Side-chain swaps in a minibinder against a bacterial molybdenum cofactor carrier

The target is a bacterial molybdenum cofactor carrier: MQGKHLATVIQIVSGGQTGADRAALDWAIQQGIAHGGWCPRGRRADEAAPIDMRYHLRETPSDEYAQRTEWNVRDSDGTVIFTYASALTGGSALTLQLAQQYQKPALHIHQACEHPADLLLTFLRQHNIHILNIAGPRAASEPDIGPFVIAVLDQALQRIA

The starting minibinder: MKLLEVDLNNFTEEDYQKVLKEKLEVLEELVGEDDYVYVELLDLKGEPVVAPFSQPKKEFDEEAFRYHIKKMAKVGGKKKISLIKKKAQ

The two are predicted to dock like this:
Amino acid sequence: MQGKHLATVIQIVSGGQTGADRAALDWAIQQGIAHGGWCPRGRRADEAAPIDMRYHLRETPSDEYAQRTEWNVRDSDGTVIFTYASALTGGSALTLQLAQQYQKPALHIHQACEHPADLLLTFLRQHNIHILNIAGPRAASEPDIGPFVIAVLDQALQRIA
Amino acid sequence: MKLLEVDLNNFTEEDYQKVLKEKLEVLEELVGEDDYVYVELLDLKGEPVVAPFSQPKKEFDEEAFRYHIKKMAKVGGKKKISLIKKKAQ
Repeated sequence: MQGKHLATVIQIVSGGQTGADRAALDWAIQQGIAHGGWCPRGRRADEAAPIDMRYHLRETPSDEYAQRTEWNVRDSDGTVIFTYASALTGGSALTLQLAQQYQKPALHIHQACEHPADLLLTFLRQHNIHILNIAGPRAASEPDIGPFVIAVLDQALQRIA
Repeated sequence: MKLLEVDLNNFTEEDYQKVLKEKLEVLEELVGEDDYVYVELLDLKGEPVVAPFSQPKKEFDEEAFRYHIKKMAKVGGKKKISLIKKKAQ
């Protein structure tokens, strides 16, 4: 029996933070695509309450965001970083640096990219990515990032339907 | 929870079939349709070695399960595979 996939992707993972991370998990759940990932000890995010148990996340030993970011890169086949701005800063820059250190494929998609769904699908197939880590800024930093992530994922899924 | 001791230096198709059988048995124990099984690879001290994965009962995908288990097997060494039931709500 075969589950629903996004091209080669059998599982979407993220850190569970508001913004890009959460949008990716919500999208996967809505589509019936498997999801997961590492989150900080205490299921910590920008919200006061711990990340909801509906998100199938495993806690890292540290409550620092950096450890779960590293482990999501390490334990995935490749990473897509979504941003609104064209430059990578903060945690998004760390994610790219870690992907380079682990010699894992990484793709940056920002709002000015032409044909972002095609970029995504090409990346997935070219690197045979089964476990996709999705990263990007928190909602407080880029309020429109969640809808952007969802729109690109929707377009990609629609193109392979 | 089920724990399966495995030697990943010589992980065979027979070993995979044992893990799959245990996974299917644990899936049949799930009550809620959205309930799921957490699969962990642990060292001999019981600490997670790589990211776990989960598959809800209604979304079980044997091809994906095989991929995950084969990826875990590449870690090598003597390990434990843990199958943990989780409630969605």

All structures and binding outcomes here are computed predictions, and none has been measured in an experiment.

1. The first mutant is p.Tyr36Gln/p.Phe60Tyr. In the starting binder, Tyr36 on strand 2 rests against target His56, and loop residue Phe60 grazes target Met1. According to the structural model, the pair decreases binding, so the start remains the incumbent. The mutant cannot be placed reliably, and neither swap can be blamed alone.

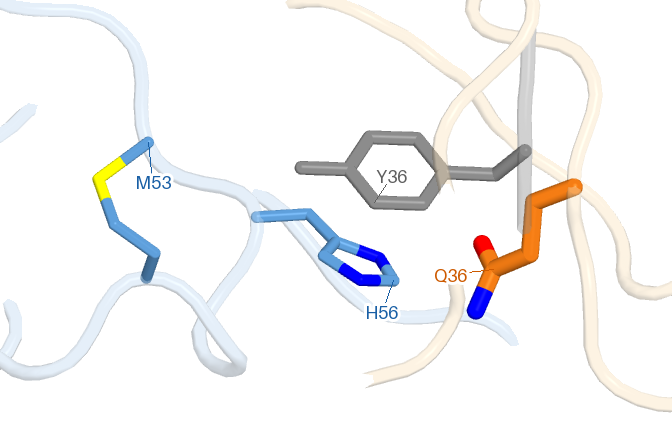
Binder swap p.Tyr36Gln beside target Met53 and His56, with the old side chain gray, the new one orange and target residues blue. These views use one predicted model apiece and draw its polar contacts as dashes; some don't hold up in repeat predictions, and the text doesn't count them.

2. Swap p.Val50Leu lengthens a loop residue that brushes target Trp38, Arg74 and Asp75. Introduced into this binder, it is predicted to be neutral and is set aside. Leucine only skims target Trp38 and Asp75, so its extra carbon probably buries little surface.

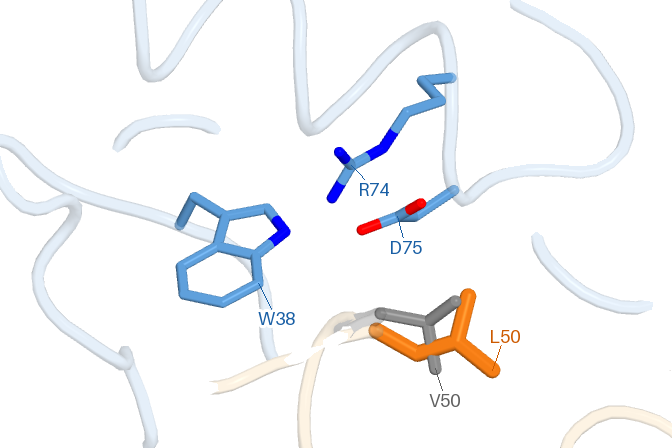
Swap p.Val50Leu beside target Trp38, Arg74 and Asp75.

3. Mutant p.Ala51Pro/p.Tyr67Glu alters a loop and helix 2. Binder Ala51 lies against target Trp38 and Asp75, hydrogen-bonding to the latter through its backbone. Binder Tyr67 covers target Ile10, His130 and Ile131 and hydrogen-bonds to Asp77. The prediction versus the incumbent: far weaker. No dependable pose emerges. Proline lacks a backbone NH to donate, and glutamate would bring negative charge toward target Asp77, so either could be responsible.

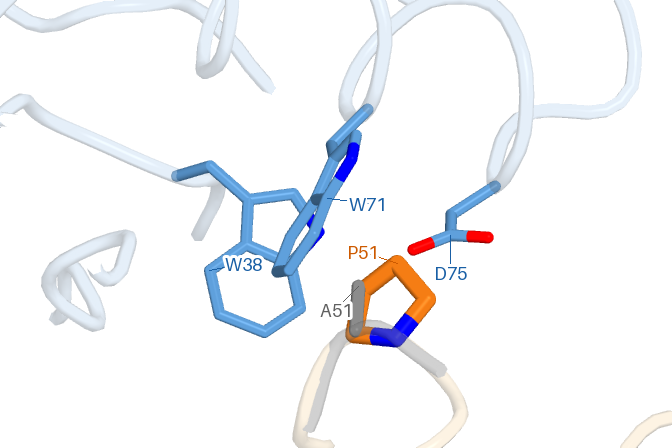
Swap p.Ala51Pro, laid onto the earlier design's pose, with target Trp38, Trp71 and Asp75.

4. Swap p.Glu59Thr shortens a loop residue lying against target Gly32. In the model it increases binding, and the mutant becomes the incumbent. Threonine makes only light contact with target Gln2, Gly3 and Gly32. A compact, uncharged side chain may sit more comfortably beside the exposed backbone of these glycines.

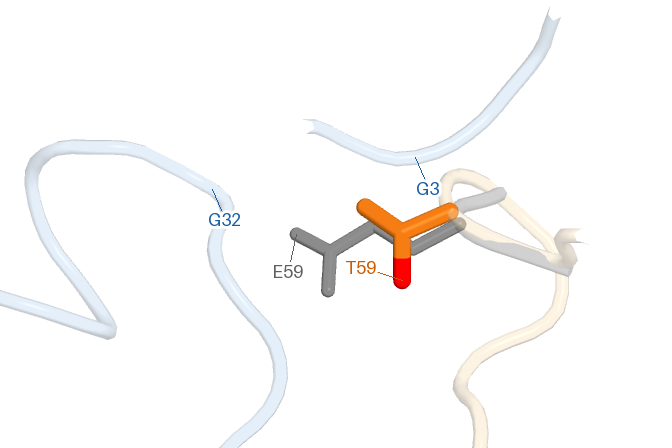
Swap p.Glu59Thr near target Gly3 and Gly32.

5. Mutant p.Tyr38Ala/p.Pro48Glu changes two neighbors of target Arg58: binder Tyr38 leans on it and hydrogen-bonds to its backbone, while binder Pro48 just reaches it. The pair is a large setback for predicted binding. The pose becomes uncertain, perhaps through losing the tyrosine's contacts, the proline's stiffening of the loop, or both.

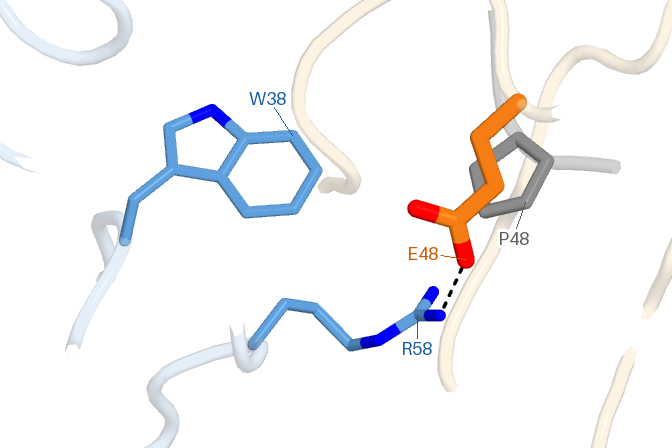
Swap p.Pro48Glu near target Trp38 and Arg58.

6. Mutant p.Tyr67Asn/p.Ala73Lys replaces the tyrosine that meets target Ile10, Asp77, His130 and Ile131, plus a helix 2 alanine with no lasting target contact. Against the incumbent, it is computed to bind far more weakly. It finds no reliable placement. Asparagine is probably too short and polar to stand in for the ring, although that swap is not isolated.

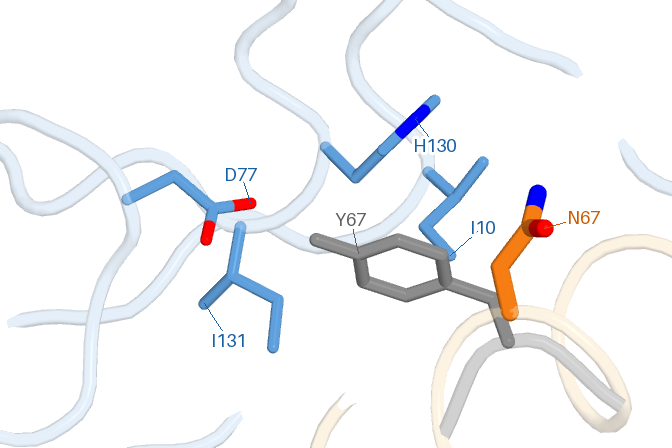
Swap p.Tyr67Asn among target Ile10, Asp77, His130 and Ile131.

7. Swap p.Tyr36Thr removes the ring resting on target His56. According to the model, it greatly increases binding, and it is carried forward. Threonine still meets that histidine. Binder Tyr38 shifts from target Arg58 to His56, binder Pro48 settles on target Arg58, and the backbone of binder Val49 hydrogen-bonds to target Arg74, while binder Pro52 leaves target Trp38. Threonine suits strands, but the gain may owe more to this wider resettling.

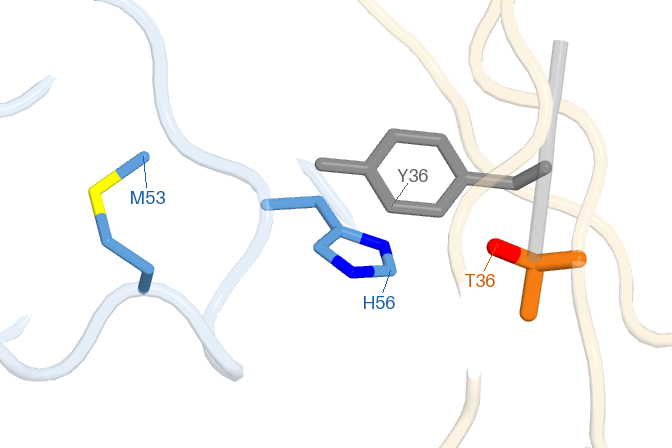
Swap p.Tyr36Thr beside target Met53 and His56.

8. Swap p.Ala51Tyr enlarges the alanine tucked against target Gly37, Trp38 and Asp75. In this binder it is a major setback for modelled binding. No trustworthy pose remains, suggesting that the site cannot take a large ring while holding the binder's backbone close.

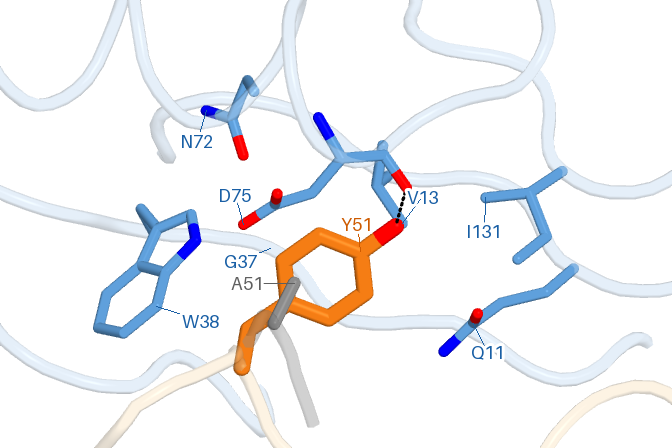
Swap p.Ala51Tyr with target residues including Gly37, Trp38 and Asp75.

9. Swap p.Pro52Tyr replaces a loop proline that touches target Arg58 and makes a backbone hydrogen bond to target Gln11. Predicted binding versus the incumbent: much weaker. Tyrosine contacts target Trp38 and Arg58 and hydrogen-bonds to the backbone of Gly37, but binder Pro48 loses those first two partners, and binder Tyr38 moves from target His56 to Arg58. Despite some new contacts, the ring seems to displace its neighbors.

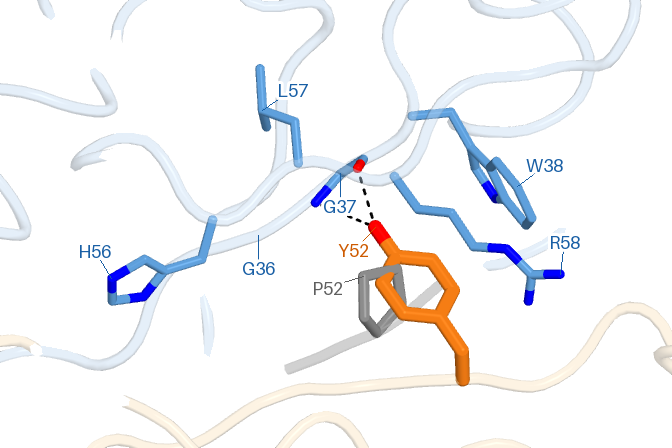
Swap p.Pro52Tyr with target residues including Gly37, Trp38 and Arg58.

10. Swap p.Val49Tyr changes a loop residue whose backbone hydrogen-bonds to target Arg74. The model shows a sharp decrease in binding. With no credible pose, contacts cannot explain the loss, though valine may help shape the loop.

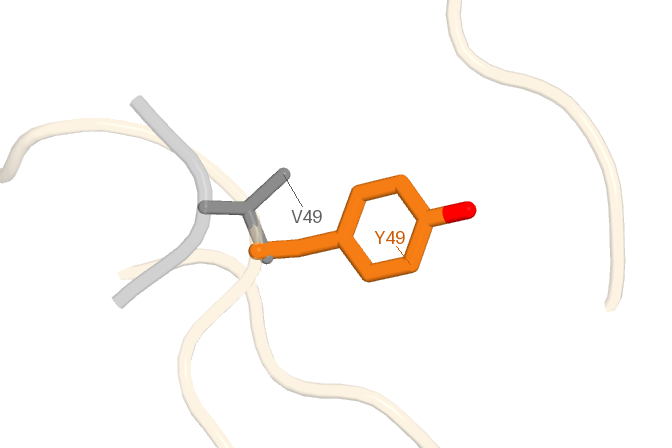
Swap p.Val49Tyr, with no target residue close enough to draw.

11. Mutant p.Ala51His/p.Asp61Ser changes the alanine against target Gly37, Trp38 and Asp75, and a loop aspartate that touches target Gly3 and hydrogen-bonds to His5. Together they are a severe setback for predicted binding. Histidine keeps the alanine's partners and adds target Val13 and Asn72, while serine only brushes the aspartate's. However, binder Ser54 loses its backbone bond with target His35, and binder His68 leaves target Ile131. Bulk at position 51 may pry the interface apart, consistent with mutant 8.

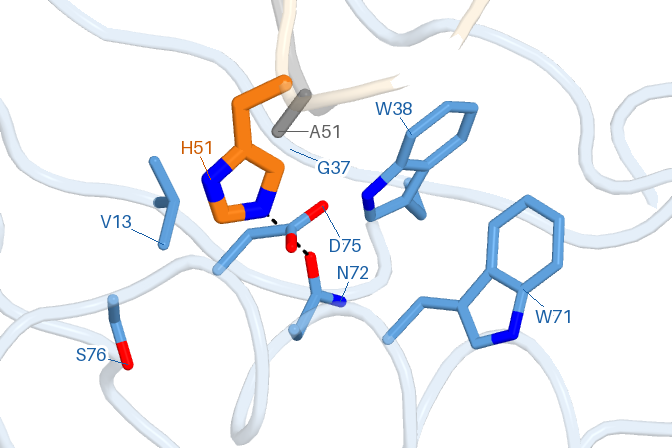
Swap p.Ala51His with target residues including Val13, Trp38, Asn72 and Asp75.

12. Swap p.Glu40Tyr replaces the strand 2 glutamate that forms a salt bridge with target Arg58. Compared with the incumbent, computed binding is far weaker. The binder's position is left unresolved, plausibly because a neutral ring cannot replace the charge pairing.

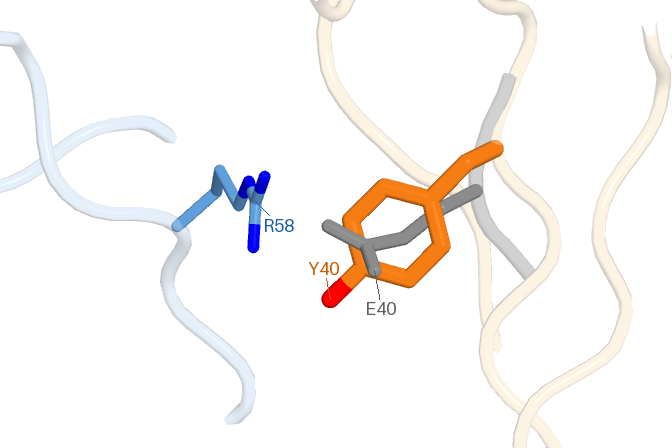
Swap p.Glu40Tyr beside target Arg58.

13. Swap p.Val50Leu returns, with the valine now resting on target Asp75. According to the model, it increases binding this time and joins the incumbent. Leucine merely grazes target Trp38 and Asp75, but binder Lys71 gains contact with that aspartate. The benefit may be indirect, and the contrast with mutant 2 shows why a swap can deserve retesting once the background changes.

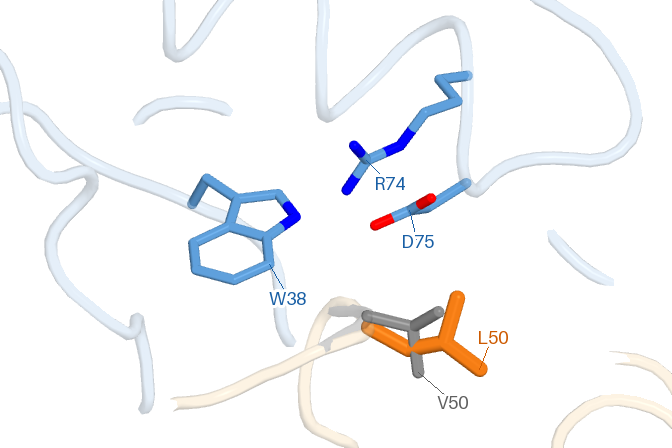
Swap p.Val50Leu near target Trp38, Arg74 and Asp75.

14. Mutant p.Thr36Tyr/p.Asp61Ser changes the residues lying against target His56 and Gly3, respectively. The pair is an improvement for predicted binding, and both swaps are kept. The restored tyrosine spans target His35 and His56, serine skims target His5, and binder Gln55 gains target Ala34. Broader contact along this stretch may help, but neither swap earns sole credit, and mutant 7 warns against assuming that tyrosine is always preferable.

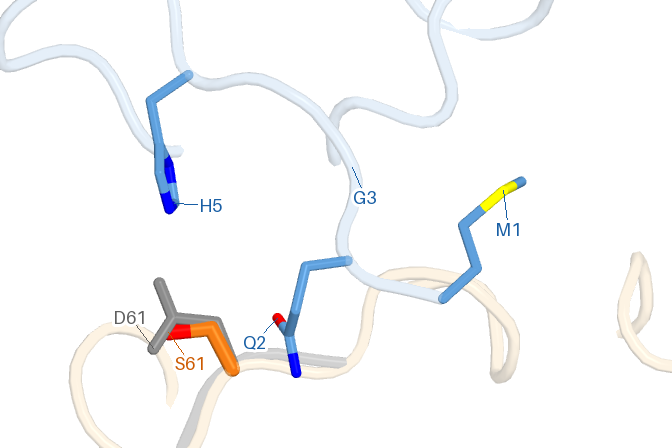
Swap p.Asp61Ser near target Met1, Gln2, Gly3 and His5.

15. Swap p.Lys71Gln removes the charge from a helix 2 residue that touches target Ile131, pairs with target Asp77 and sits near target Lys104. Expected binding versus the incumbent: about equivalent, so lysine stays. Glutamine scarcely reaches target Ile131, while binder Phe53 and His68 gain contacts with target Gln11. These gains and relief from repulsion between the lysines may offset the lost salt bridge.

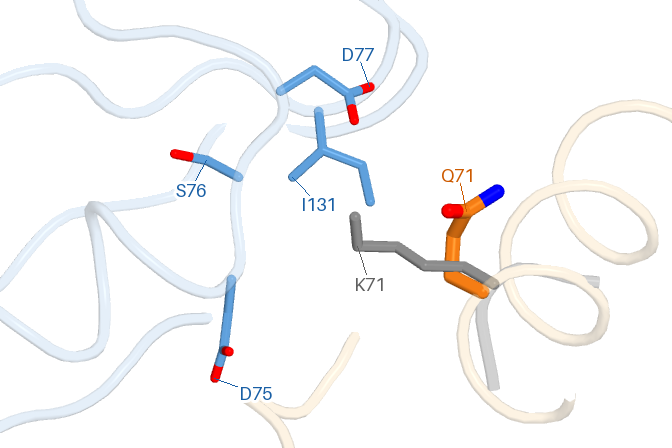
Swap p.Lys71Gln near target Asp75, Ser76, Asp77 and Ile131.

16. Mutant p.Ser54Asn/p.Phe60Gln alters a strand 3 serine that bonds backbone to backbone with target His35 and also hydrogen-bonds to His56, plus a phenylalanine grazing target Gln2. In the model, binding drops steeply. Asparagine bonds to both histidines, but the backbone pairing is gone, and glutamine's contacts stay light. Binder Tyr36, Tyr38 and Ala51 lose target His35, His56 and Gly37, respectively. The longer asparagine may lift the strand away, though the second swap could contribute.

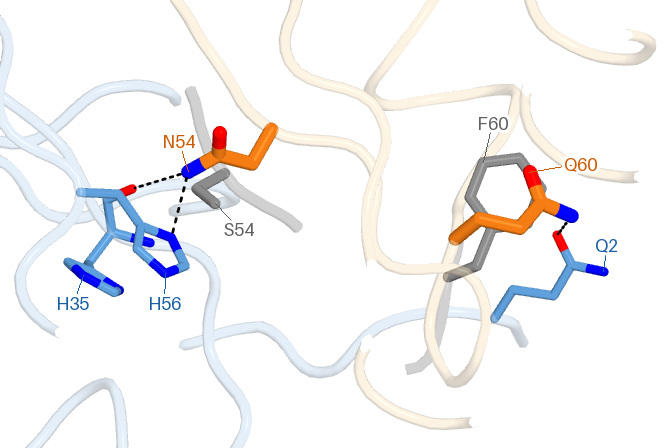
Swaps p.Ser54Asn/p.Phe60Gln with target Gln2, His35 and His56.

17. Mutant p.Leu50Val/p.Phe53Ser changes a leucine brushing target Trp38 and Asp75 and a strand 3 phenylalanine brushing target Gln11 and His35. It is a large setback for computed binding. No convincing pose is found. Valine undoes the swap from mutant 13, and losing the ring may also loosen the binder's own fold.

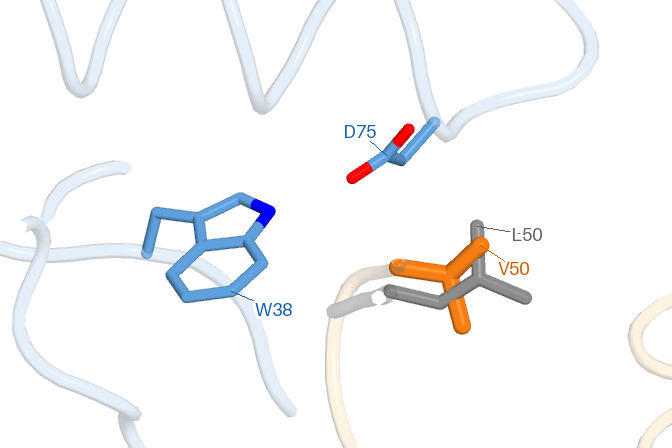
Swap p.Leu50Val beside target Trp38 and Asp75.

18. Swap p.Lys58Trp replaces a loop lysine in faint contact with target Met1 and Gly32. The prediction against the incumbent: roughly equivalent, so it is not kept. Tryptophan lies against target Met1, Gln31 and Gly32. Binder Phe53 and His68 gain contacts with target Gln11, but the histidine leaves target Ile131, so gains and losses may cancel.

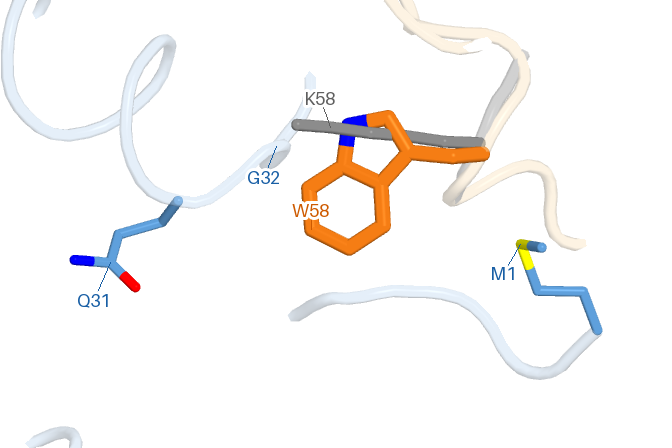
Swap p.Lys58Trp near target Met1, Gln31 and Gly32.

The best design is mutant 14, which differs from the start by p.Val50Leu/p.Glu59Thr/p.Asp61Ser. Its interface is modelled with confidence, and it is predicted to bind far better than the start.

Its sequence: MKLLEVDLNNFTEEDYQKVLKEKLEVLEELVGEDDYVYVELLDLKGEPVLAPFSQPKKTFSEEAFRYHIKKMAKVGGKKKISLIKKKAQ

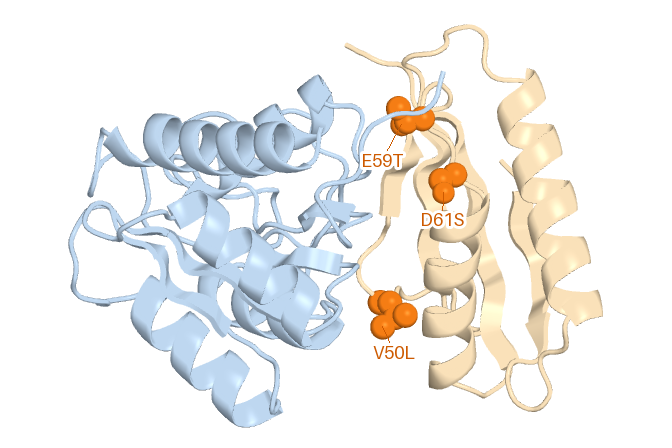
The whole final complex, with the target pale blue, the binder pale orange and side chains that differ from the start as orange spheres.

Against this target, the predictions favor a binder whose loop and strand come close enough for backbone hydrogen bonds: Ala51 to target Asp75, Pro52 to target Gln11 and Ser54 to target His35. Compact side chains appear to suit all three positions. The predictions also favor an acid at binder position 40 facing target Arg58. On the less direct evidence of paired swaps, they support keeping binder Tyr38 and Pro48 near target His56 and Arg58, and binder Tyr67, whose ring covers target Ile10 and Ile131 while it hydrogen-bonds to Asp77.

Around this core, the modelled preference is for binder Thr59 and, depending on the background, Leu50 and the combination of Tyr36 with Ser61. Binder positions 58 and 71 tolerate the swaps tried. The predictions argue against aromatic rings at binder positions 40, 49, 51 and 52, even where a ring adds contacts of its own.